Designing a nanobody against a bacterial dTDP-4-dehydrorhamnose 3,5-epimerase

The surface this binder covers is mixed in character. Part of it is strand, studded with lysine and arginine. Beside that lies a stretch offering methionine and alanine, then serine, aspartate, asparagine and isoleucine, whose exposed backbone can also form hydrogen bonds. A tryptophan and a proline add flat, greasy patches. The target is dTDP-4-dehydrorhamnose 3,5-epimerase, a bacterial enzyme that helps make the sugar precursor dTDP-L-rhamnose. The binder is a nanobody, a single antibody domain that grips mainly through three loops, CDR1, CDR2 and CDR3. Structures and outcomes alike are computed, the outcomes from a model's scoring of the interface; nothing here has been measured.

Target sequence: MIDGVLLTPLKRVYHPSGDILHAMKASSPGFHGFGEAYFSLIKKDFIKGWKRHNRLTLNLIVPVGSIRFVICDDRYKENNTPEFLDVIIDKDNYVRLTIPPGVWVCFKGLEETNLLMNIIAEEHDMAESDNIPLEAINFSF
Starting binder sequence: QVQLQESGGGLVQPGGSLRLSCAASGSDFSLRALGWYRQPPGKQREWVATILKDGETLYADSVKGRFAISRDNAKNTVYLQMNDLKPEDTAVYYCNAEQDDDESWGQGTQVTVSS

Predicted structure:
């Protein structure tokens, strides 16, 4: 488990007209206040990333589809190899993924339609994040 | 909204050197990761090097120790110094700028390494 990453089980409540999927409460672990929430779509077999936030904690929820998240922690790489976390989030593993600042993340869509929501404590700021190509980190998908 | 234009390509002998430049116009150059990619004849485009906004550099294994990427934010320019060139370095070289999902590409400059 990567230091600071949380996988928090979320409640999914059956209803005959459509289920209720819980997402985030102010009391939830990983919540640092509200600045912005947005949805991101990803098509089957496409990969977005790697992205690193240098200040913001991410809280990611997957209400539709199936998304594989790969997290690379190279914060302590001076004498250690990078640490990886590889998790699929979907209806069969409905959790909120909390990602601390300073680690790299990418994600891959596994179904025809895949939707995530990201909740962050400040409005989006290009200055606090970085992008690198998928090839720049040695990981076999 | 970044427009990119590469220059500095050409014909060089094995063991030689070239310096590629990529001039950027538009906003937010200093906020972007900048990179070089190349497309060898008959092959898919491949990543060569990236430089982050803080100056951290990353290289493909095939060019480590031979190529050096740098940036000059005052001139809105990224460079690729290519040393000890080999025939397998022959490709069209493309400059890239990326932040979030906003990605821009140059039109490419040909580098040919041949005796």
């Amino acid at each position: 488990m990567i230091d600071g990453v949380l996988l928090t089980p979320l409640k999914r409540v059956y209803h005959p007209s459509g289920d209720i999927l819980h997402a985030m409460k102010a009391s939830s672990p990983g919540f640092h206040g509200f600045g912005e929430a947005y949805f991101s779509l990803i098509k089957k077999d496409f990969i977005k990333g790697w992205k690193r936030h240098n200040r913001l904690t991410l809280n990611l929820i997957v209400p539709v589809g199936s998304i594989r998240f790969v997290i690379c922690d190279d914060r302590y790489k001076e004498n250690n190899t990078p640490e990886f976390l590889d998790v699929i989030i979907d209806k069969d593993n409905y959790v909120r993924l909390t990602i601390p600042p300073g680690v790299w993340v990418c994600f891959k869509g596994l179904e025809e339609t895949n939707l995530l929501m990201n909740i962050i404590a400040e409005e989006h700021d290009m200055a606090e994040s970085d992008n690198i190509p998928l090839e720049a980190i040695n990981f076999s998908f | 909204q970044v427009q990119l234009q590469e220059s500095g390509g050409g014909l060089v002998q094995p063991g030689g050197s070239l310096r590629l430049s990529c001039a950027a116009s538009g906003s937010d150059f200093s906020l972007r990761a900048l990179g070089w990619y190349r497309q060898p004849p008959g092959k898919q485009r491949e990543w060569v090097a990236t430089i982050l906004k803080d100056g951290e550099t990353l290289y493909a294994d095939s060019v480590k120790g031979r190529f050096a990427i740098s940036r000059d934010n005052a001139k809105n320019t990224v460079y690729l110094q290519m040393n000890d060139l080999k025939p397998e370095d022959t490709a069209v070289y493309y400059c890239n700028a990326e932040q979030d999902d906003d990605e821009s590409w140059g039109q490419g400059t040909q580098v040919t390494v041949s005796s």

Residues are numbered sequentially along each chain. In the starting model, the binder's Leu31 (CDR1) rests on the target's Met126 and Ala127. In CDR2, Leu52 lies against Trp104, Asp130 and Ile132, Lys53 pairs with Asp130, Glu56 forms salt bridges with Arg52 and Lys77, and Leu58 covers Ile132. In CDR3, Gln99 hydrogen-bonds around Met126 and Ser129, while Asp100 forms a salt bridge with Lys51. Framework Trp47 and CDR2 Thr50 sit against Pro133. This design is the first lead, and each candidate is compared with the current lead.

The first candidate carries Leu58Pro/Gln99Gly. Leu58 covers the target's Ile132; the side chain of Gln99 hydrogen-bonds to Ser129 and to the backbone of Met126 and Ser129. Leu58Pro/Gln99Gly is predicted to be a loss for binding, and the lead is unchanged. Pro58 has no lasting contact and Gly99 only grazes Met126 and Asn131. Glycine has no side chain with which to replace glutamine's hydrogen bonds, a likely part of the loss, though the two mutations cannot be separated.

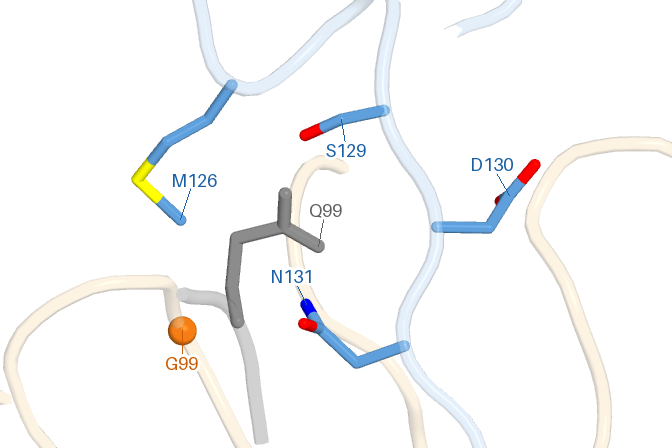
Close-up of Gln99Gly, with the old side chain in gray, the new one in orange and the target's Met126, Ser129, Asp130 and Asn131 in blue. These views use one predicted model apiece and draw its polar contacts as dashes; the discussion ignores those that don't recur across predictions.

The next candidate, Leu52Val/Gln99Tyr, changes CDR2 and CDR3 together. Leu52 lies against Trp104, Asp130 and Ile132, and Gln99 makes the hydrogen bonds just described. The binder carrying both mutations is predicted to underperform the current lead by a wide margin, so the lead stays. Val52 makes only slight contact, and Tyr99 keeps Met126 but none of the hydrogen bonds. The smaller valine probably fills less of the space at 52, but how the loss divides between the positions is unknown.

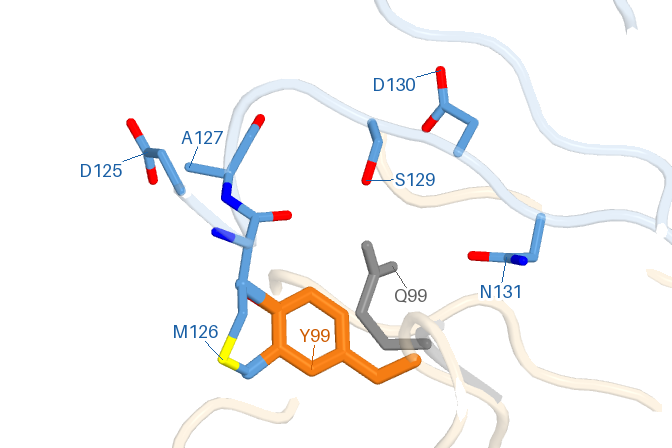
Close-up of Gln99Tyr with the target's Asp125, Met126, Ala127, Ser129, Asp130 and Asn131.

Ala33Ser/Glu98Arg pairs a CDR1 mutation with one in CDR3. Ala33 makes only marginal contact with Asn131, and Glu98 rests against the same residue. With both mutations present, the binder's hold on the target is predicted to tighten, and this candidate becomes the current lead. Ser33 now hydrogen-bonds to the backbone of Asn131, while Arg98 still lies against that residue. Serine's hydroxyl offers a polar group that alanine lacks, which may help; the share owed to arginine is not isolated.

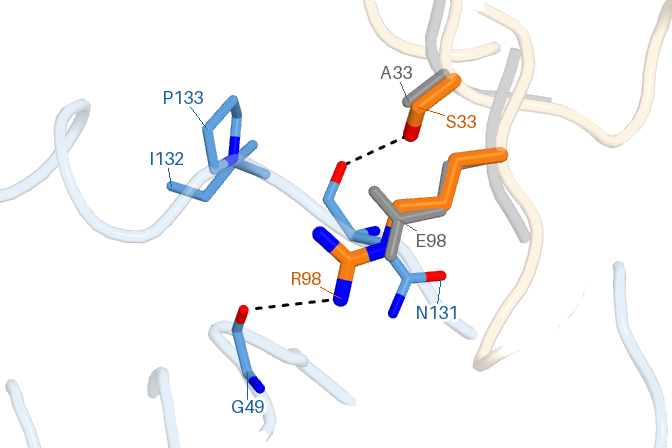
Close-up of Glu98Arg and Ala33Ser with the target's Gly49, Asn131, Ile132 and Pro133.

On the new lead, Leu58Tyr/Asp101Phe enlarges two side chains. Leu58 covers Ile132, and Asp101, in CDR3, lightly touches Lys48. Of the two, the current lead and this candidate, neither is predicted to be the better binder, and the lead is kept. Tyr58 reaches Ala136 as well as Ile132, and Phe101 lies against Lys48. The added contact brings no predicted benefit, and the contacts do not show whether one mutation offsets the other.

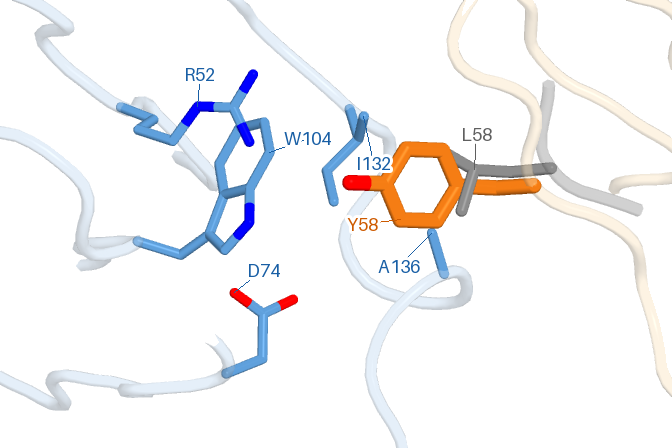
Close-up of Leu58Tyr with the target's Arg52, Asp74, Trp104, Ile132 and Ala136.

Leu52Phe is tested alone. Leu52 sits in CDR2 against Trp104, Asp130 and Ile132. The mutation is predicted to be a large loss for binding, so the lead does not change. Phe52 touches the same three residues, but Ser33 loses its hydrogen bond to the backbone of Asn131, while Asp100 gains one to Ser129. Phenylalanine is bulkier than leucine, and may disturb its surroundings even though its own contacts survive.

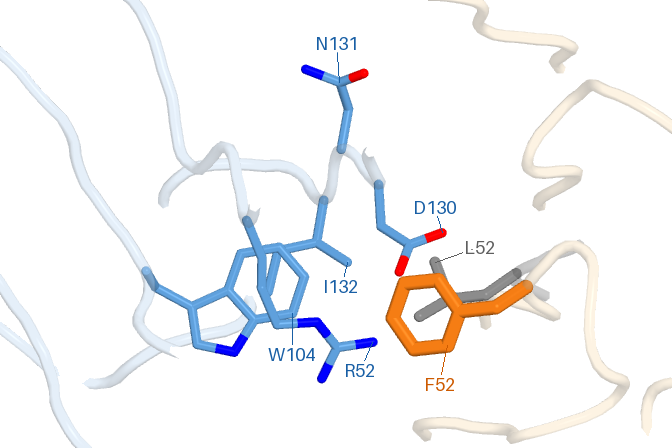
Close-up of Leu52Phe with the target's Arg52, Trp104, Asp130, Asn131 and Ile132.

Lys53His alters the neighboring CDR2 position. Lys53 forms a salt bridge with Asp130 and hydrogen-bonds to the backbone of Ser129. The candidate carrying histidine is predicted to underperform the current lead, which is retained. His53 keeps a hydrogen bond to Asp130 but not the one to Ser129, and Leu58 loses its contact with Ile132. Histidine is usually less positively charged than lysine, so a weaker attraction to the aspartate is a plausible cause.

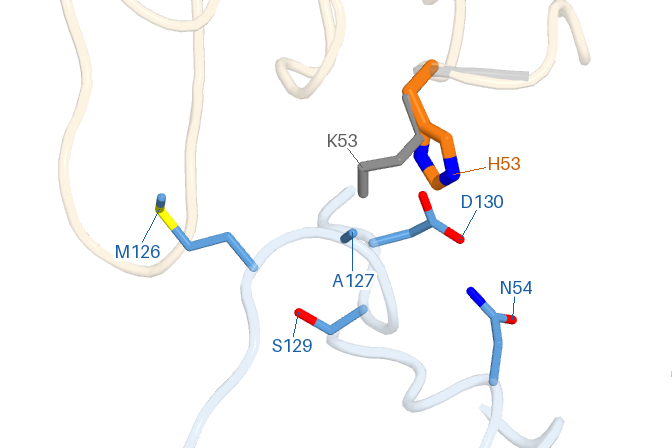
Close-up of Lys53His with the target's Asn54, Met126, Ala127, Ser129 and Asp130.

Leu31Phe puts an aromatic ring in CDR1, where Leu31 rests on Ala127. With Phe31 present, the binder's hold is predicted to stay the same, and the lead carries on unaltered. Phe31 covers both Met126 and Ala127, and nearby Asp28 also comes to rest on Met126. Both side chains are hydrophobic, which probably explains why this greasy patch accepts either.

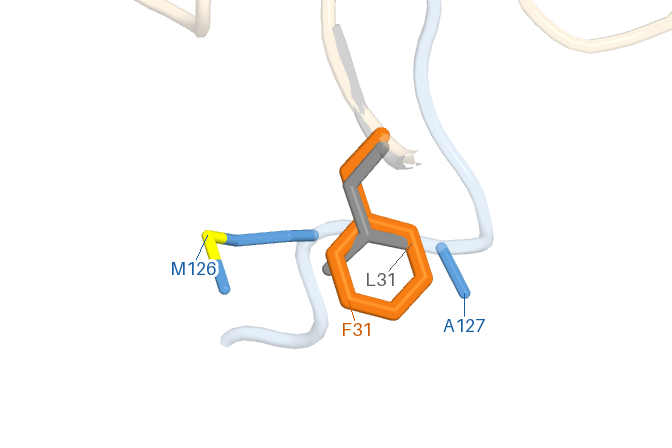
Close-up of Leu31Phe with the target's Met126 and Ala127.

Leu52Ile returns to the CDR2 position facing Trp104, Asp130 and Ile132. Of the current lead and this candidate, the better predicted binder is the candidate, which becomes the lead. Ile52 remains against Asp130 only, while Gln99 regains a hydrogen bond to the backbone of Met126. Direct contact at 52 has shrunk, so it does not explain the gain; isoleucine's different branching may simply suit the space better.

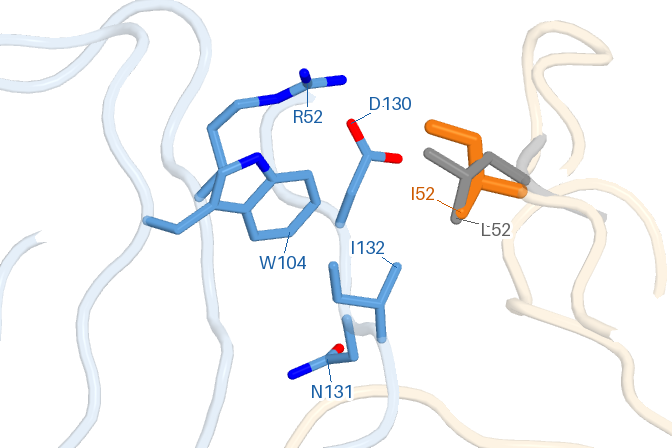
Close-up of Leu52Ile with the target's Arg52, Trp104, Asp130, Asn131 and Ile132.

Lys53Ser shortens the CDR2 lysine, which in this lead rests on Ala127, hydrogen-bonds to the backbone of Ser129 and forms a salt bridge with Asp130. The mutation is predicted to be a loss for binding, and the lead stands. Ser53 keeps only a hydrogen bond to Asp130. Serine is short and uncharged, so it probably cannot replace lysine's reach or its charge pairing.

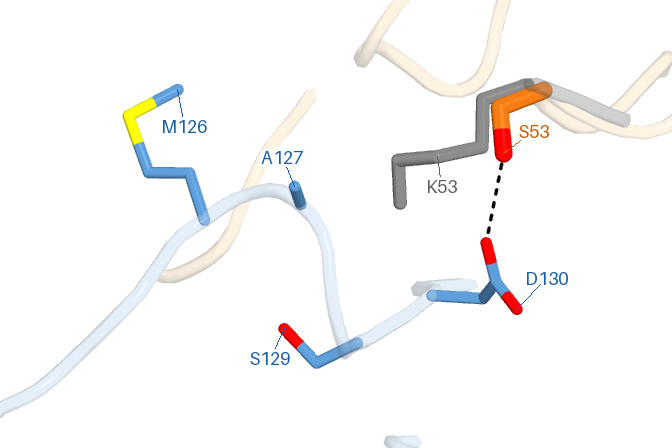
Close-up of Lys53Ser with the target's Met126, Ala127, Ser129 and Asp130.

Asp100Gln removes a negative charge from CDR3. Asp100 forms a salt bridge with Lys51, and its backbone hydrogen-bonds to Asn131. The binder with Gln100 is predicted to underperform the current lead, which remains in place. Gln100 lies against Lys51 and His124, hydrogen-bonds to His124 and keeps the backbone bond to Asn131. What it lacks is the charge to pair with Lys51, a likely reason for the loss, although contacts made by Leu31, Arg98 and Gln99 also fall away.

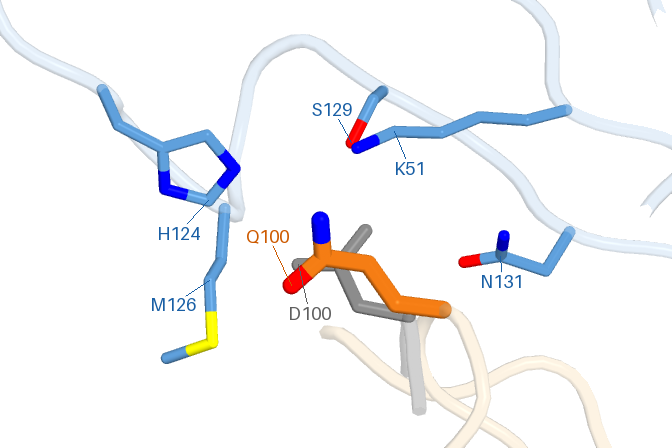
Close-up of Asp100Gln with the target's Lys51, His124, Met126, Ser129 and Asn131.

Asp28Tyr lies at the edge of the interface in CDR1, where Asp28 rests on Met126. With tyrosine present, the binder's hold is predicted to be unchanged, and the lead is not replaced. Tyr28 touches the same methionine, and Arg98 gains a hydrogen bond to the backbone of Ile132. The similar contact at 28 fits the similar outcome.

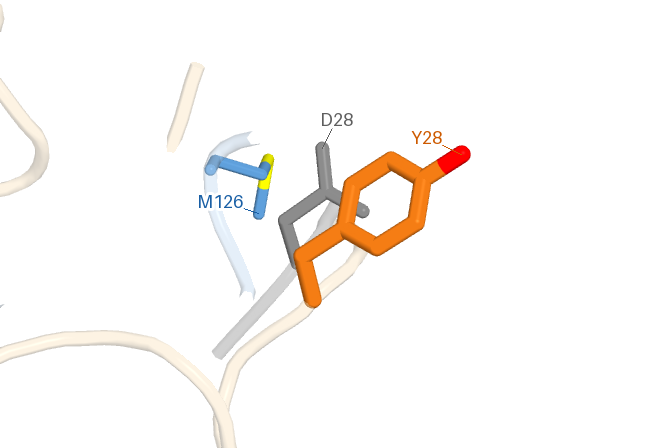
Close-up of Asp28Tyr with the target's Met126.

Arg98Lys keeps the positive charge in CDR3. Arg98 hydrogen-bonds to the backbone of Gly49 and lies against Asn131. Between the current lead and this candidate, neither is predicted to bind better, so the lead is kept. Lys98 only brushes Gly49 and Asn131, suggesting that arginine's contacts here contribute little on their own.

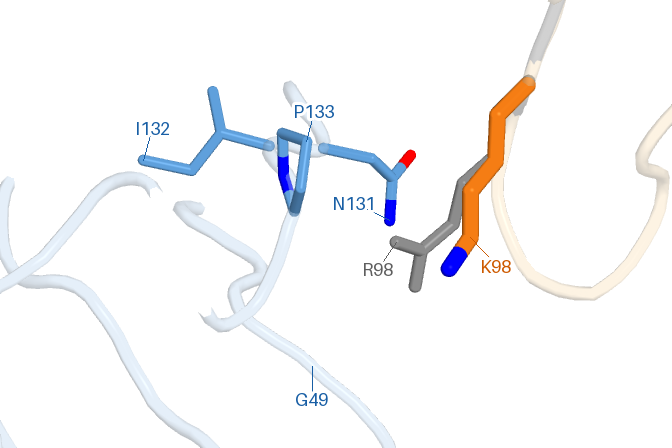
Close-up of Arg98Lys with the target's Gly49, Asn131, Ile132 and Pro133.

Asp100Gly strips away the CDR3 side chain that forms the salt bridge with Lys51. It is predicted to be a loss for binding, and the lead persists. Gly100 keeps the backbone hydrogen bond to Asn131, and Asp54 gains a salt bridge with Arg52. Neither restores the pairing with Lys51, whose absence probably matters, alongside lost contacts from Leu31, Arg98 and Gln99.

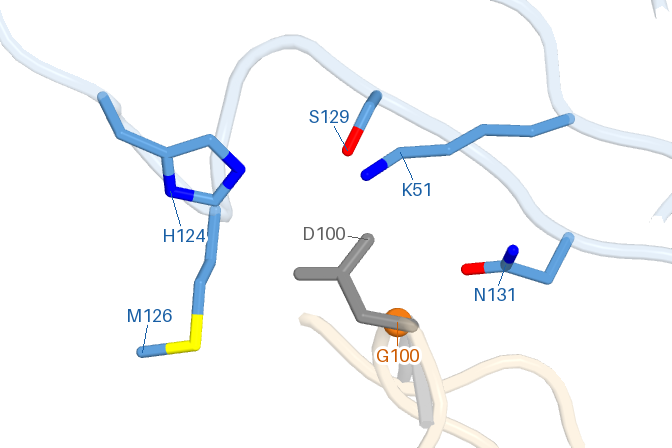
Close-up of Asp100Gly with the target's Lys51, His124, Met126, Ser129 and Asn131.

Arg98Trp exchanges charge for a large aromatic ring at the CDR3 position near Gly49 and Asn131. The candidate is predicted to match the current lead, which is therefore retained. Trp98 spreads over Asn131, Ile132 and Pro133, but the hydrogen bond to Gly49 goes, as does a salt bridge between Asp101 and Lys48. The new hydrophobic contact may offset those losses.

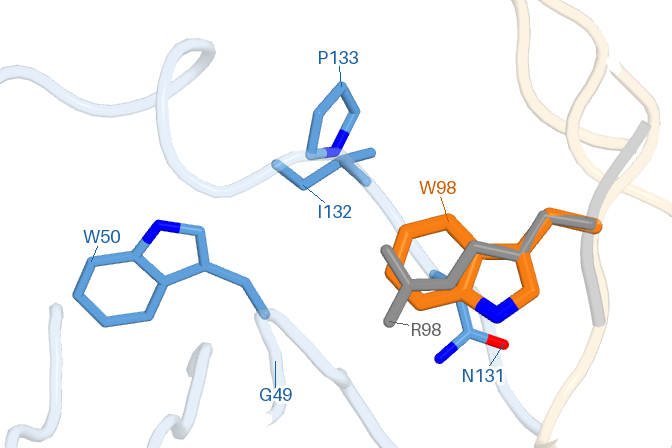
Close-up of Arg98Trp with the target's Gly49, Trp50, Asn131, Ile132 and Pro133.

Ser33Asn/Gln99Arg changes CDR1 and CDR3 together. Ser33 hydrogen-bonds to the backbone of Asn131; Gln99 rests on Met126 and hydrogen-bonds to its backbone and to Ser129. With both mutations present, the binder's hold is predicted to loosen greatly, and the lead is unchanged. Asn33 preserves its hydrogen bond, whereas Arg99 keeps only the contact with Met126. The missing hydrogen bonds at 99 may contribute, but the pair leaves the blame unassigned.

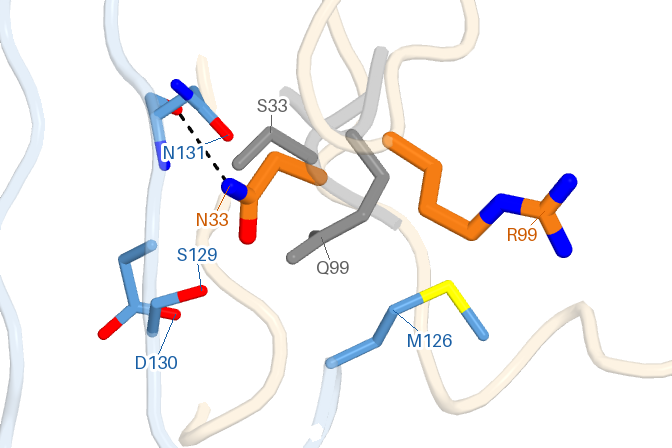
Close-up of Gln99Arg and Ser33Asn with the target's Met126, Ser129, Asp130 and Asn131.

Asp100Phe places an aromatic ring where Asp100 pairs with Lys51 and its backbone bonds to Asn131. Of the two, the better predicted binder is the current lead, by a large margin, and it stays. Phe100 lies against Lys51, but both the salt bridge and the backbone hydrogen bond are gone. An uncharged, hydrophobic ring is probably a poor substitute for aspartate beside a lysine.

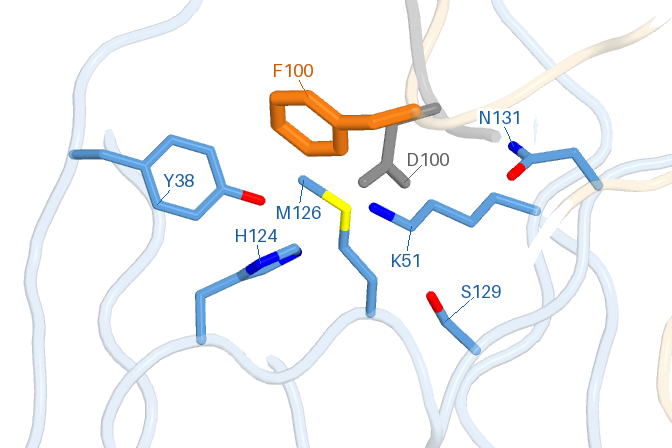
Close-up of Asp100Phe with the target's Tyr38, Lys51, His124, Met126, Ser129 and Asn131.

Leu58Trp enlarges the CDR2 side chain that covers Ile132. The mutation is predicted to be a gain for binding, and the candidate becomes the lead. Trp58 reaches Trp104 and Ala136 as well as Ile132, and its broad hydrophobic surface is the likely reason. Glu56 now lies near the like-charged Asp74, an apparent blemish that does not cancel the predicted gain.

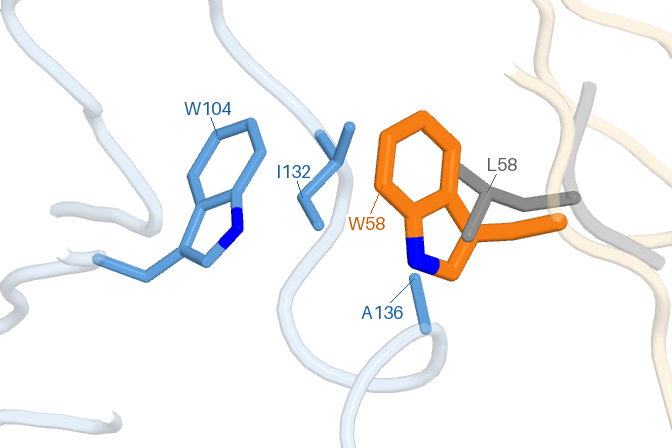
Close-up of Leu58Trp with the target's Trp104, Ile132 and Ala136.

This last candidate is the overall best. It carries Ala33Ser, Leu52Ile, Leu58Trp and Glu98Arg, and is predicted to bind far better than the starting design.

Final binder sequence: QVQLQESGGGLVQPGGSLRLSCAASGSDFSLRSLGWYRQPPGKQREWVATIIKDGETWYADSVKGRFAISRDNAKNTVYLQMNDLKPEDTAVYYCNARQDDDESWGQGTQVTVSS

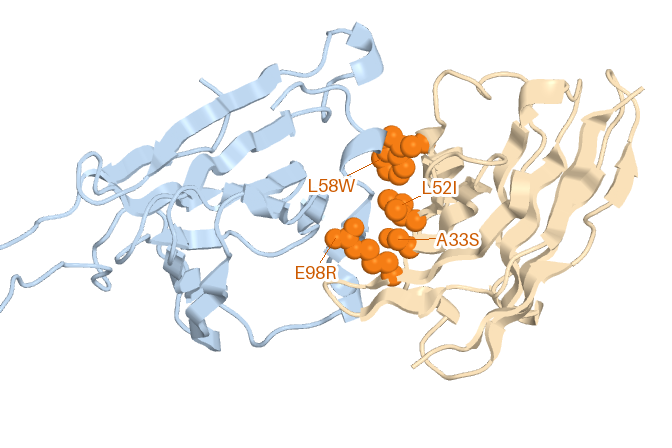
The whole final complex, with the target in pale blue, the binder in pale orange and the side chains that differ from the start as orange spheres.

What this target wants from a binder, so far as the predictions show, is charge in the right places with fitted hydrophobic contact between them. They favor aspartate at 100, facing Lys51: glutamine, glycine and phenylalanine all fare worse. They favor lysine at 53, facing Asp130, over histidine or serine. At 58 they favor the broad tryptophan; tyrosine brings no gain and proline accompanies a loss, though each of those was tested with a second mutation. Position 52 favors isoleucine over leucine and disfavors phenylalanine, so shape there seems to count for more than the amount of contact.

Glutamine at 99 looks worth keeping, since glycine, tyrosine and arginine all appear in weaker candidates, but always with a partner mutation. Serine at 33 can hydrogen-bond to the backbone of Asn131, though its benefit was never separated from that of Arg98. Position 98 itself is tolerant, with arginine, lysine and tryptophan predicted to be equivalent, and position 31 accepts leucine or phenylalanine. Trp47, Thr50 and Glu56 contact the target throughout the final model but were never varied, so their importance remains untested. The main things to avoid are losing the charges that face Lys51 and Asp130, and assuming that a larger side chain or more contact must mean a better binder.